Scientist: The target is a pyruvate/ketoisovalerate oxidoreductase catalytic domain-containing protein from Desulfarculaceae.

Target sequence: MSRLEWQAVVAGVGGQGVLFVSRALSTAVEPKAGSILISEVHGMAQRGGAVVSHLKAGPFSGPLVSPGQADLLLALDPGEAVRNLSYLVEGGWLVVNAPDLDFLSPKARKALASFGARVLTVPAVQLAGQAGARKGANVVLLGAAAAGGALPVSMAELEAAICDGQPRARAEANRKLLALGAEAAAQV

Starting minibinder: GFVSVPMTEEHLSHLDYKVLADKKDYLELHVIDEGVEFIAYFDKKRPEMVADKFAVHLLEEFLKELQ

In silico complex, binder last:
Amino acid sequence: MSRLEWQAVVAGVGGQGVLFVSRALSTAVEPKAGSILISEVHGMAQRGGAVVSHLKAGPFSGPLVSPGQADLLLALDPGEAVRNLSYLVEGGWLVVNAPDLDFLSPKARKALASFGARVLTVPAVQLAGQAGARKGANVVLLGAAAAGGALPVSMAELEAAICDGQPRARAEANRKLLALGAEAAAQV
Amino acid sequence: GFVSVPMTEEHLSHLDYKVLADKKDYLELHVIDEGVEFIAYFDKKRPEMVADKFAVHLLEEFLKELQ
Repeated sequence: MSRLEWQAVVAGVGGQGVLFVSRALSTAVEPKAGSILISEVHGMAQRGGAVVSHLKAGPFSGPLVSPGQADLLLALDPGEAVRNLSYLVEGGWLVVNAPDLDFLSPKARKALASFGARVLTVPAVQLAGQAGARKGANVVLLGAAAAGGALPVSMAELEAAICDGQPRARAEANRKLLALGAEAAAQV
Repeated sequence: GFVSVPMTEEHLSHLDYKVLADKKDYLELHVIDEGVEFIAYFDKKRPEMVADKFAVHLLEEFLKELQ
């Protein structure tokens, strides 16, 4: 049985639930990879409040994803998406909390197109807010990533990682948020 | 992996960067271009910038703009 090798960067600002996303992904992915390293970076120079999590599933060494090696950049904040684009591997996924790519300059959009990244934009804050759960944008974005094919795990595996062991009301709320993300990804 | 793009010291003077290390044959740079942050290596002997593939695409657009 081949083991999964997968690397991801989850980027956002304080209060957006970067750590929750990282833990959910780690829980979902670890059974397939056998091992996972998670490292969190705060407050890079000139960016107060930034939170960036690096996930390395498989037989990797070192705490951080190397530039050009991330299979996924999952960005809860579009500014942090821009700052972290260089982590993406060619053909990797950018999944970002934004309605479209207008947050990128024309030059950055041209570079991204030439690079061949696969892109999923989701207005996750808006969708979570419409469901009365504005703080759940991180879960909406995860659901979109799973449904859009950006994750190496199924929606069922992701749902189990998030919901198993939670109080019933919280699990039901998170399933609803995952479903909203899945619906958004289907419309792209 | 890392790839290269021809780039002179004159081109470098227009780029937003900080020097992380100044080695005999190259500079290690933290570059910010169009809001994107990346590590790059500027070769002093054969002027070129070495960076990840996305960063090189971005630098190519930067160079076009300088024309």

Colleague: All structures and binding effects here are computed predictions, not experimental findings.

Scientist: Are serine in place of the binder's Asp52 and aspartate in place of Glu65 tolerated without loss of affinity?

Colleague: Yes, and predicted affinity even improves. Ser52, on strand 5, still rests against target Pro67 and Ser86, now hydrogen bonding to the latter's backbone. Asp65, on helix 2, keeps the salt bridge to target Lys107. Binder Glu37 also gains contacts with target Val82 and Arg83. Neither substitution can take sole credit, and both enter the parent sequence.

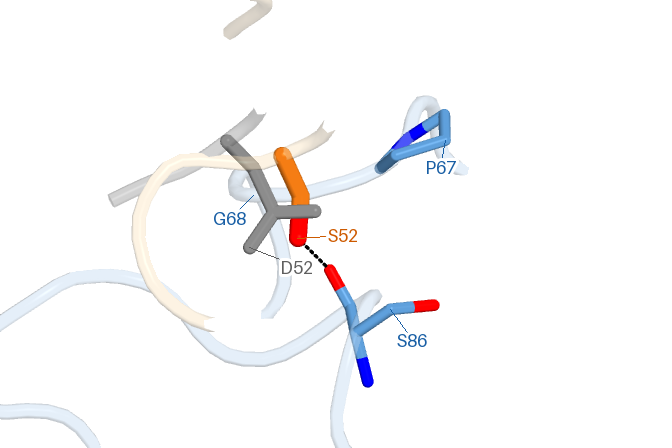
Serine (orange) in place of binder Asp52 (gray), with target Pro67, Gly68 and Ser86 (blue). In every panel, a dashed line is a polar contact in that particular model; a bond that most other predictions lack is treated as absent in the text.

Scientist: How does the mutant with lysine in place of Ser52 compare with the parent sequence?

Colleague: Its predicted affinity falls far short. Serine fits against target Pro67 and Ser86, whereas the mutant has no reliable binding position. A long, charged side chain probably lacks room there.

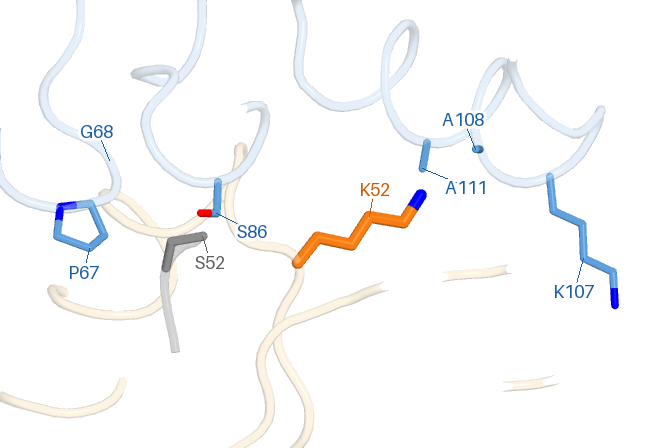
Lysine in place of Ser52, overlaid on the parent's pose, with target residues including Pro67 and Ser86.

Scientist: Do leucine in place of Phe2 and valine in place of Leu58 help or hurt?

Colleague: They hurt predicted binding badly. Phe2, on strand 1, lies against target Pro67, and Leu58, on helix 2, against target Ala111. Their smaller replacements only graze those partners, and binder Val36 loses target Leu85, suggesting looser hydrophobic packing.

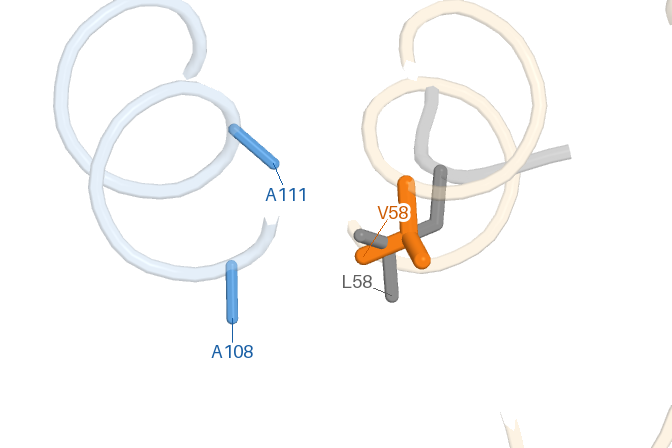
Valine in place of Leu58, with target Ala108 and Ala111.

Scientist: With lysine in place of Glu37 and leucine in place of Phe54, binding stays about equal. True or false?

Colleague: False; predicted binding is far worse, and no convincing complex emerges. Glu37, on strand 4, forms a salt bridge with target Arg83, while Phe54, on helix 2, nestles among target Leu85, Ala111, Leu112 and Phe115. Charge repulsion, an underfilled hydrophobic patch or both could be responsible.

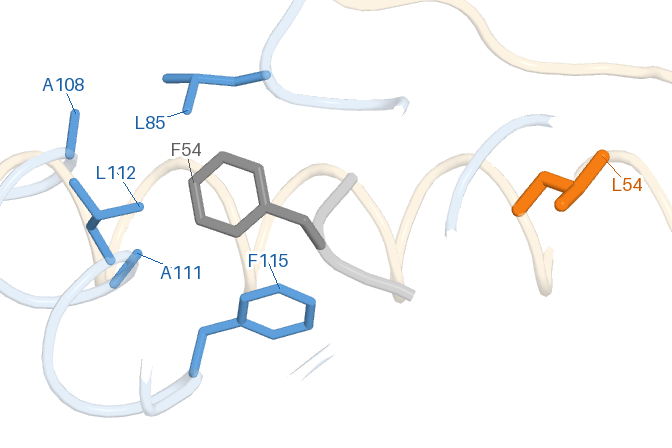
Leucine in place of Phe54, overlaid on the parent's pose, with target Leu85, Ala111, Leu112 and Phe115.

Scientist: Can the binder take alanine in place of Glu34 and proline in place of Asp65 without losing affinity?

Colleague: No, predicted affinity drops sharply, and the binder's placement becomes uncertain. Loop residue Glu34 hydrogen bonds to target Ser105 and leans on target Lys107, which also pairs with Asp65. Both carboxylates disappear, and proline may additionally distort the end of helix 2.

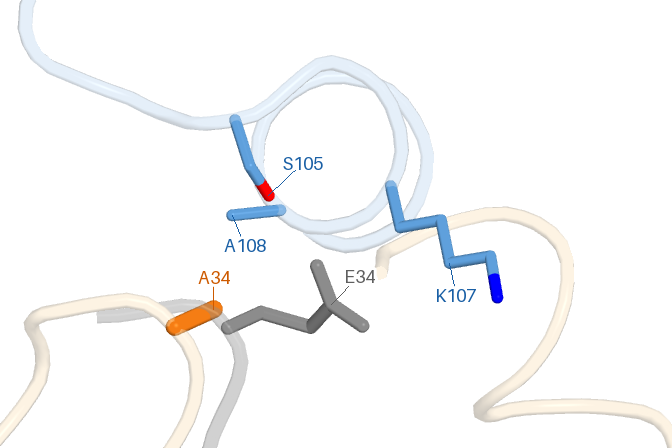
Alanine in place of Glu34, overlaid on the parent's pose, with target Ser105, Lys107 and Ala108.

Scientist: How does aspartate in place of both Glu37 and Ser52 compare with the parent sequence?

Colleague: It falls far behind in predicted affinity, with no dependable bound arrangement. Glu37 normally pairs with target Arg83, and Ser52 with the backbone of target Ser86. Since the starting design accommodates Asp52, the shorter reach at position 37 is a plausible cause, though it is not isolated.

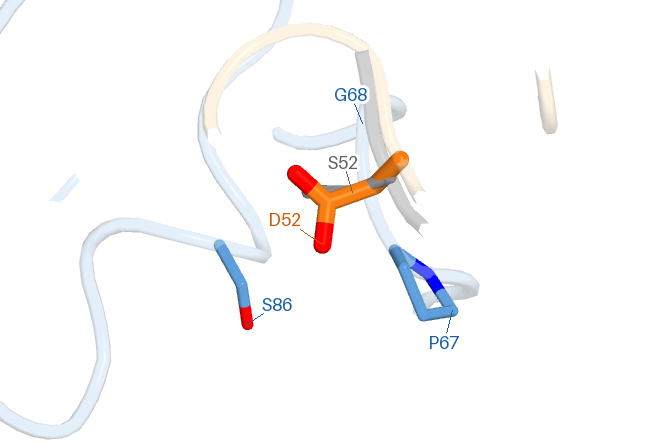
Aspartate in place of Ser52, with target Pro67, Gly68 and Ser86.

Scientist: Does alanine in place of both Glu34 and Phe38 help or hurt?

Colleague: It greatly hurts modelled binding, leaving the complex ill defined. Alanine cannot reproduce Glu34's side-chain hydrogen bonding near target Ser105. Phe38, on strand 4, only brushes target Ser86, so any contribution from its ring may lie in supporting the binder's fold.

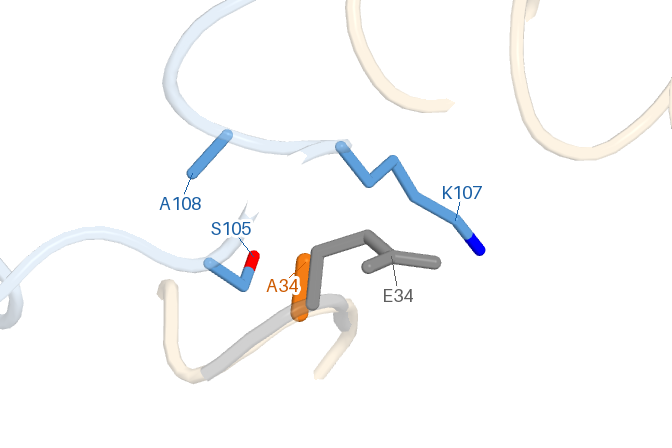
Alanine in place of Glu34, with target Ser105, Lys107 and Ala108.

Scientist: A mutant with alanine in place of Glu37 and valine in place of Leu58 binds about like the parent sequence. True or false?

Colleague: False; it is predicted to bind much worse, without a clear docking position. Alanine cannot form the salt bridge to target Arg83, and valine has less reach toward target Ala111. Either loss could matter.

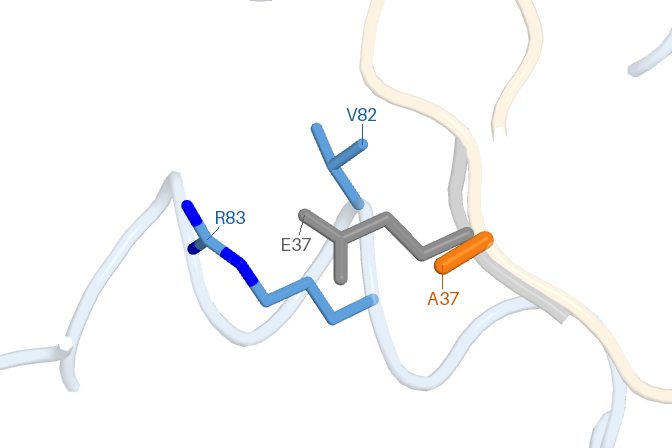
Alanine in place of Glu37, with target Val82 and Arg83.

Scientist: Is methionine in place of Gly35 tolerated?

Colleague: No, much of the predicted affinity is lost. This loop glycine just skims target Val82, and the mutant cannot be placed reliably. Methionine may crowd the target, or the loop may need backbone angles that favor glycine.

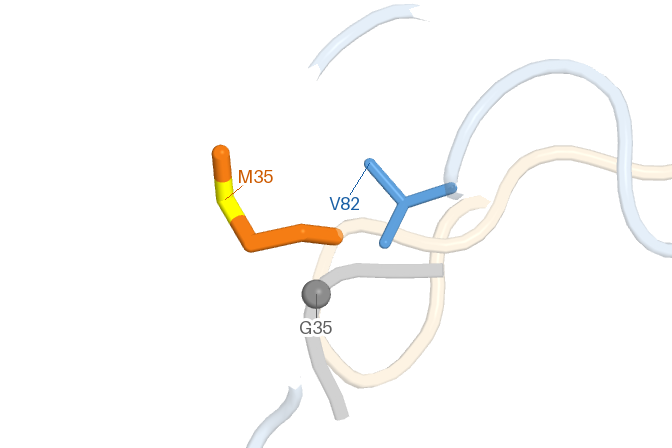
Methionine in place of Gly35, with target Val82.

Scientist: How does leucine in place of Asp33 compare with the parent sequence?

Colleague: It comes out ahead in predicted affinity and joins the parent sequence. Neither residue at this strand 3 position steadily touches the target, so direct contacts do not explain the gain. The neighboring loop may settle differently: binder Glu34 regains a salt bridge to target Lys107, while binder Glu37 gains one to target Arg47 and trades a backbone hydrogen bond with target Val82 for one with Ser86.

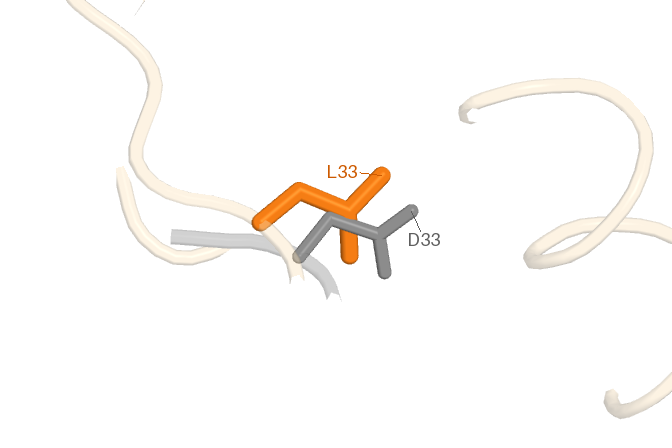
Leucine in place of Asp33, with no target residue near enough to draw.

Scientist: Do aspartate in place of Glu34 and proline in place of Ile39 help or hurt?

Colleague: They help predicted binding, and both enter the parent sequence. Asp34 retains the hydrogen bond to target Ser105 and the salt bridge to Lys107. On strand 4, Pro39 meets target Pro67, whereas isoleucine has no lasting contact. That added packing may outweigh losing the bridge to target Arg47, but the two substitutions cannot be separated.

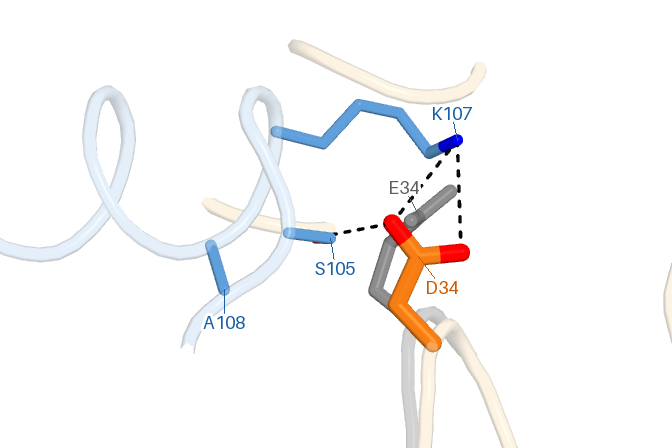
Aspartate in place of Glu34, with target Ser105, Lys107 and Ala108.

Scientist: Glutamine in place of Lys53 and valine in place of Leu58 leave binding about equal. True or false?

Colleague: False; computed binding is far weaker. On helix 2, neutral Gln53 still touches target Phe115 but loses lysine's salt bridge to target Glu90. Leu58 by now spans target Lys107, Ala108 and Ala111, while valine scarcely reaches Ala111. Binder Asp34 also loses its bridge to Lys107.

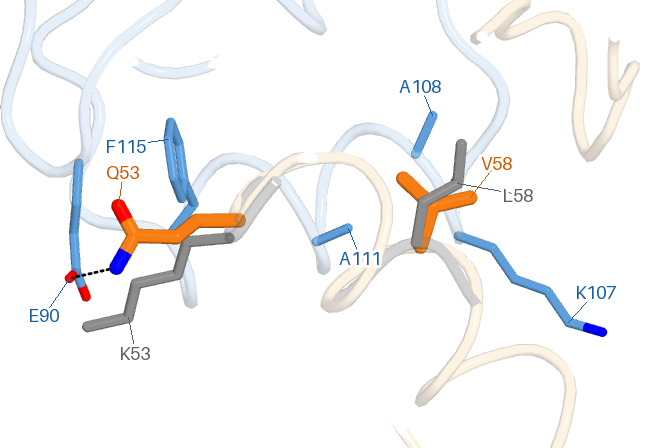
Glutamine and valine in place of Lys53 and Leu58, with target Glu90, Ala111 and Phe115.

Scientist: Is tyrosine in place of Asp65 tolerated without loss of affinity?

Colleague: No, the predicted loss is large. Aspartate forms a salt bridge with target Lys107, whereas tyrosine makes no persistent target contact. As a lone substitution, this suggests that the negative charge matters here.

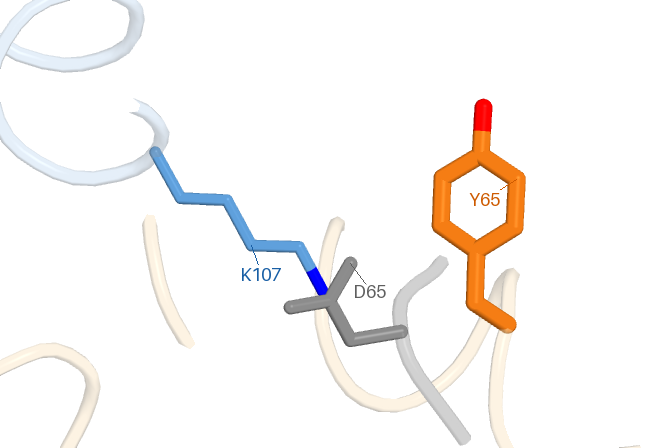
Tyrosine in place of Asp65, with target Lys107.

Scientist: How does the mutant with glycine in place of Lys53 and glutamate in place of Leu58 compare?

Colleague: It trails the parent sequence badly in predicted affinity and yields no trustworthy complex. Glycine removes the side chain that meets target Glu90 and Phe115, and may loosen helix 2. Glutamate puts a charge where leucine covers target Ala108 and Ala111, probably a costly place to shed water.

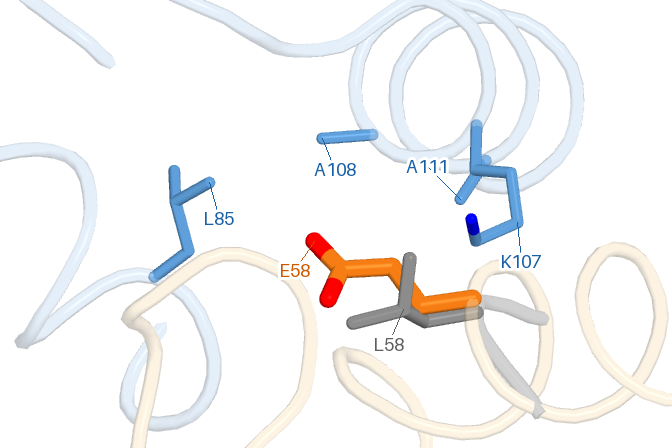
Glutamate in place of Leu58, overlaid on the parent's pose, with target Leu85, Lys107, Ala108 and Ala111.

Scientist: Does tryptophan in place of Leu58 help or hurt?

Colleague: It hurts predicted binding severely. Tryptophan touches target Lys107, Ala108 and Ala111, as leucine does. Despite some new contacts elsewhere, binder Asp34 loses its bridge to Lys107 and binder Val36 leaves target Leu85. The bulky ring may push its neighbors out of position.

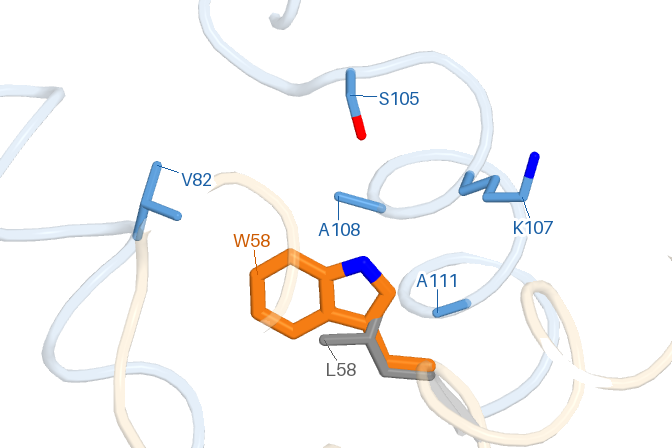
Tryptophan in place of Leu58, with target residues including Lys107, Ala108 and Ala111.

Scientist: With glutamate in place of His57 and tryptophan in place of Glu61, binding is about unchanged. True or false?

Colleague: False; expected binding is much poorer. His57, on helix 2, lies across target Ala111, Ser114 and Phe115, while glutamate offers only a hydrogen bond to Ser114. A turn along, Trp61 keeps target Lys110 but loses Lys107, as does binder Asp34. The new hydrogen bonding apparently cannot compensate.

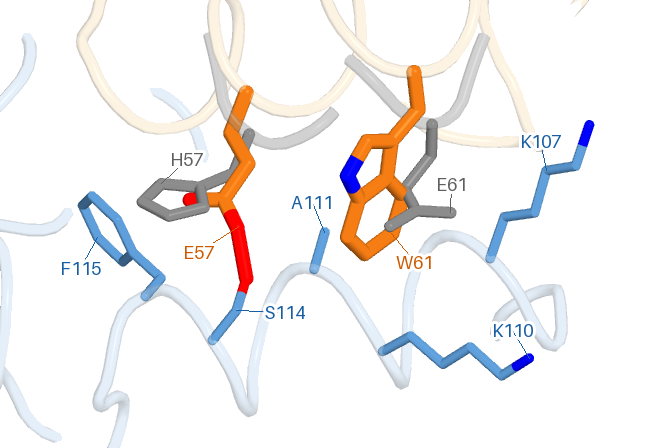
Glutamate and tryptophan in place of His57 and Glu61, with target Lys107, Lys110, Ala111, Ser114 and Phe115.

Scientist: Are serine in place of Val36 and valine in place of Leu58 tolerated?

Colleague: No, predicted affinity falls steeply, with no credible bound position. Val36, on strand 4, covers target Val82 and Leu85, which polar serine probably suits poorly. Val58 may again thin the packing on target Ala111, although it never appears without another substitution.

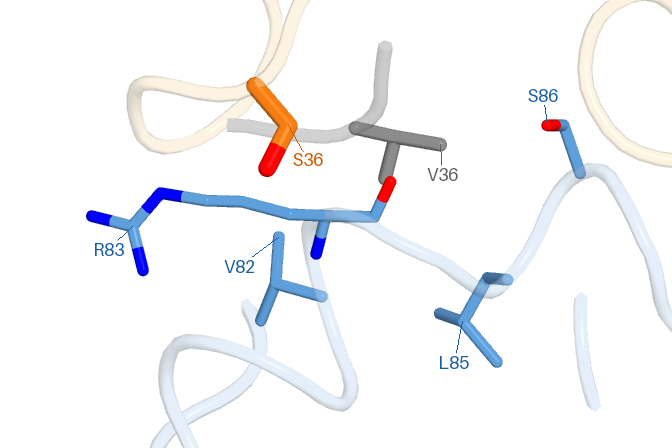
Serine in place of Val36, with target Val82, Arg83, Leu85 and Ser86.

Scientist: Which design is best overall?

Colleague: The one carrying Leu33, Asp34, Pro39, Ser52 and Asp65. It has a confidently modelled interface and is predicted to bind far better than the start.

Final sequence: GFVSVPMTEEHLSHLDYKVLADKKDYLELHVILDGVEFPAYFDKKRPEMVASKFAVHLLEEFLKDLQ

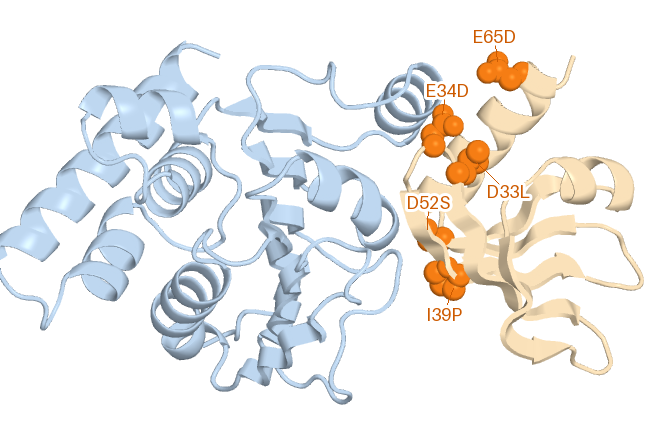
The final complex, with the target pale blue, the binder pale orange and the substituted side chains as orange spheres.

Scientist: What does this target want from a binder?

Colleague: The predictions favor a closely fitted hydrophobic center: binder Val36, Phe54, His57 and Leu58 covering the target helices around Leu85, Ala111 and Phe115. Beside it, binder Phe2, Pro39 and a small Ser52 meet target Pro67. Complementary charges line the rim, with acids at binder positions 34 and 65 for target Lys107, binder Glu37 for target Arg83, and binder Lys53 for target Glu90. Leucine at binder position 33 seems to help indirectly.

On the binder, they disfavor long side chains at 35 and 52, removing those rim charges, shrinking the hydrophobic residues, and making Leu58 bulkier or charged. Many of these preferences rest on paired substitutions, so the clearest evidence is at positions 33, 35, 52, 58 and 65, each of which is also changed alone.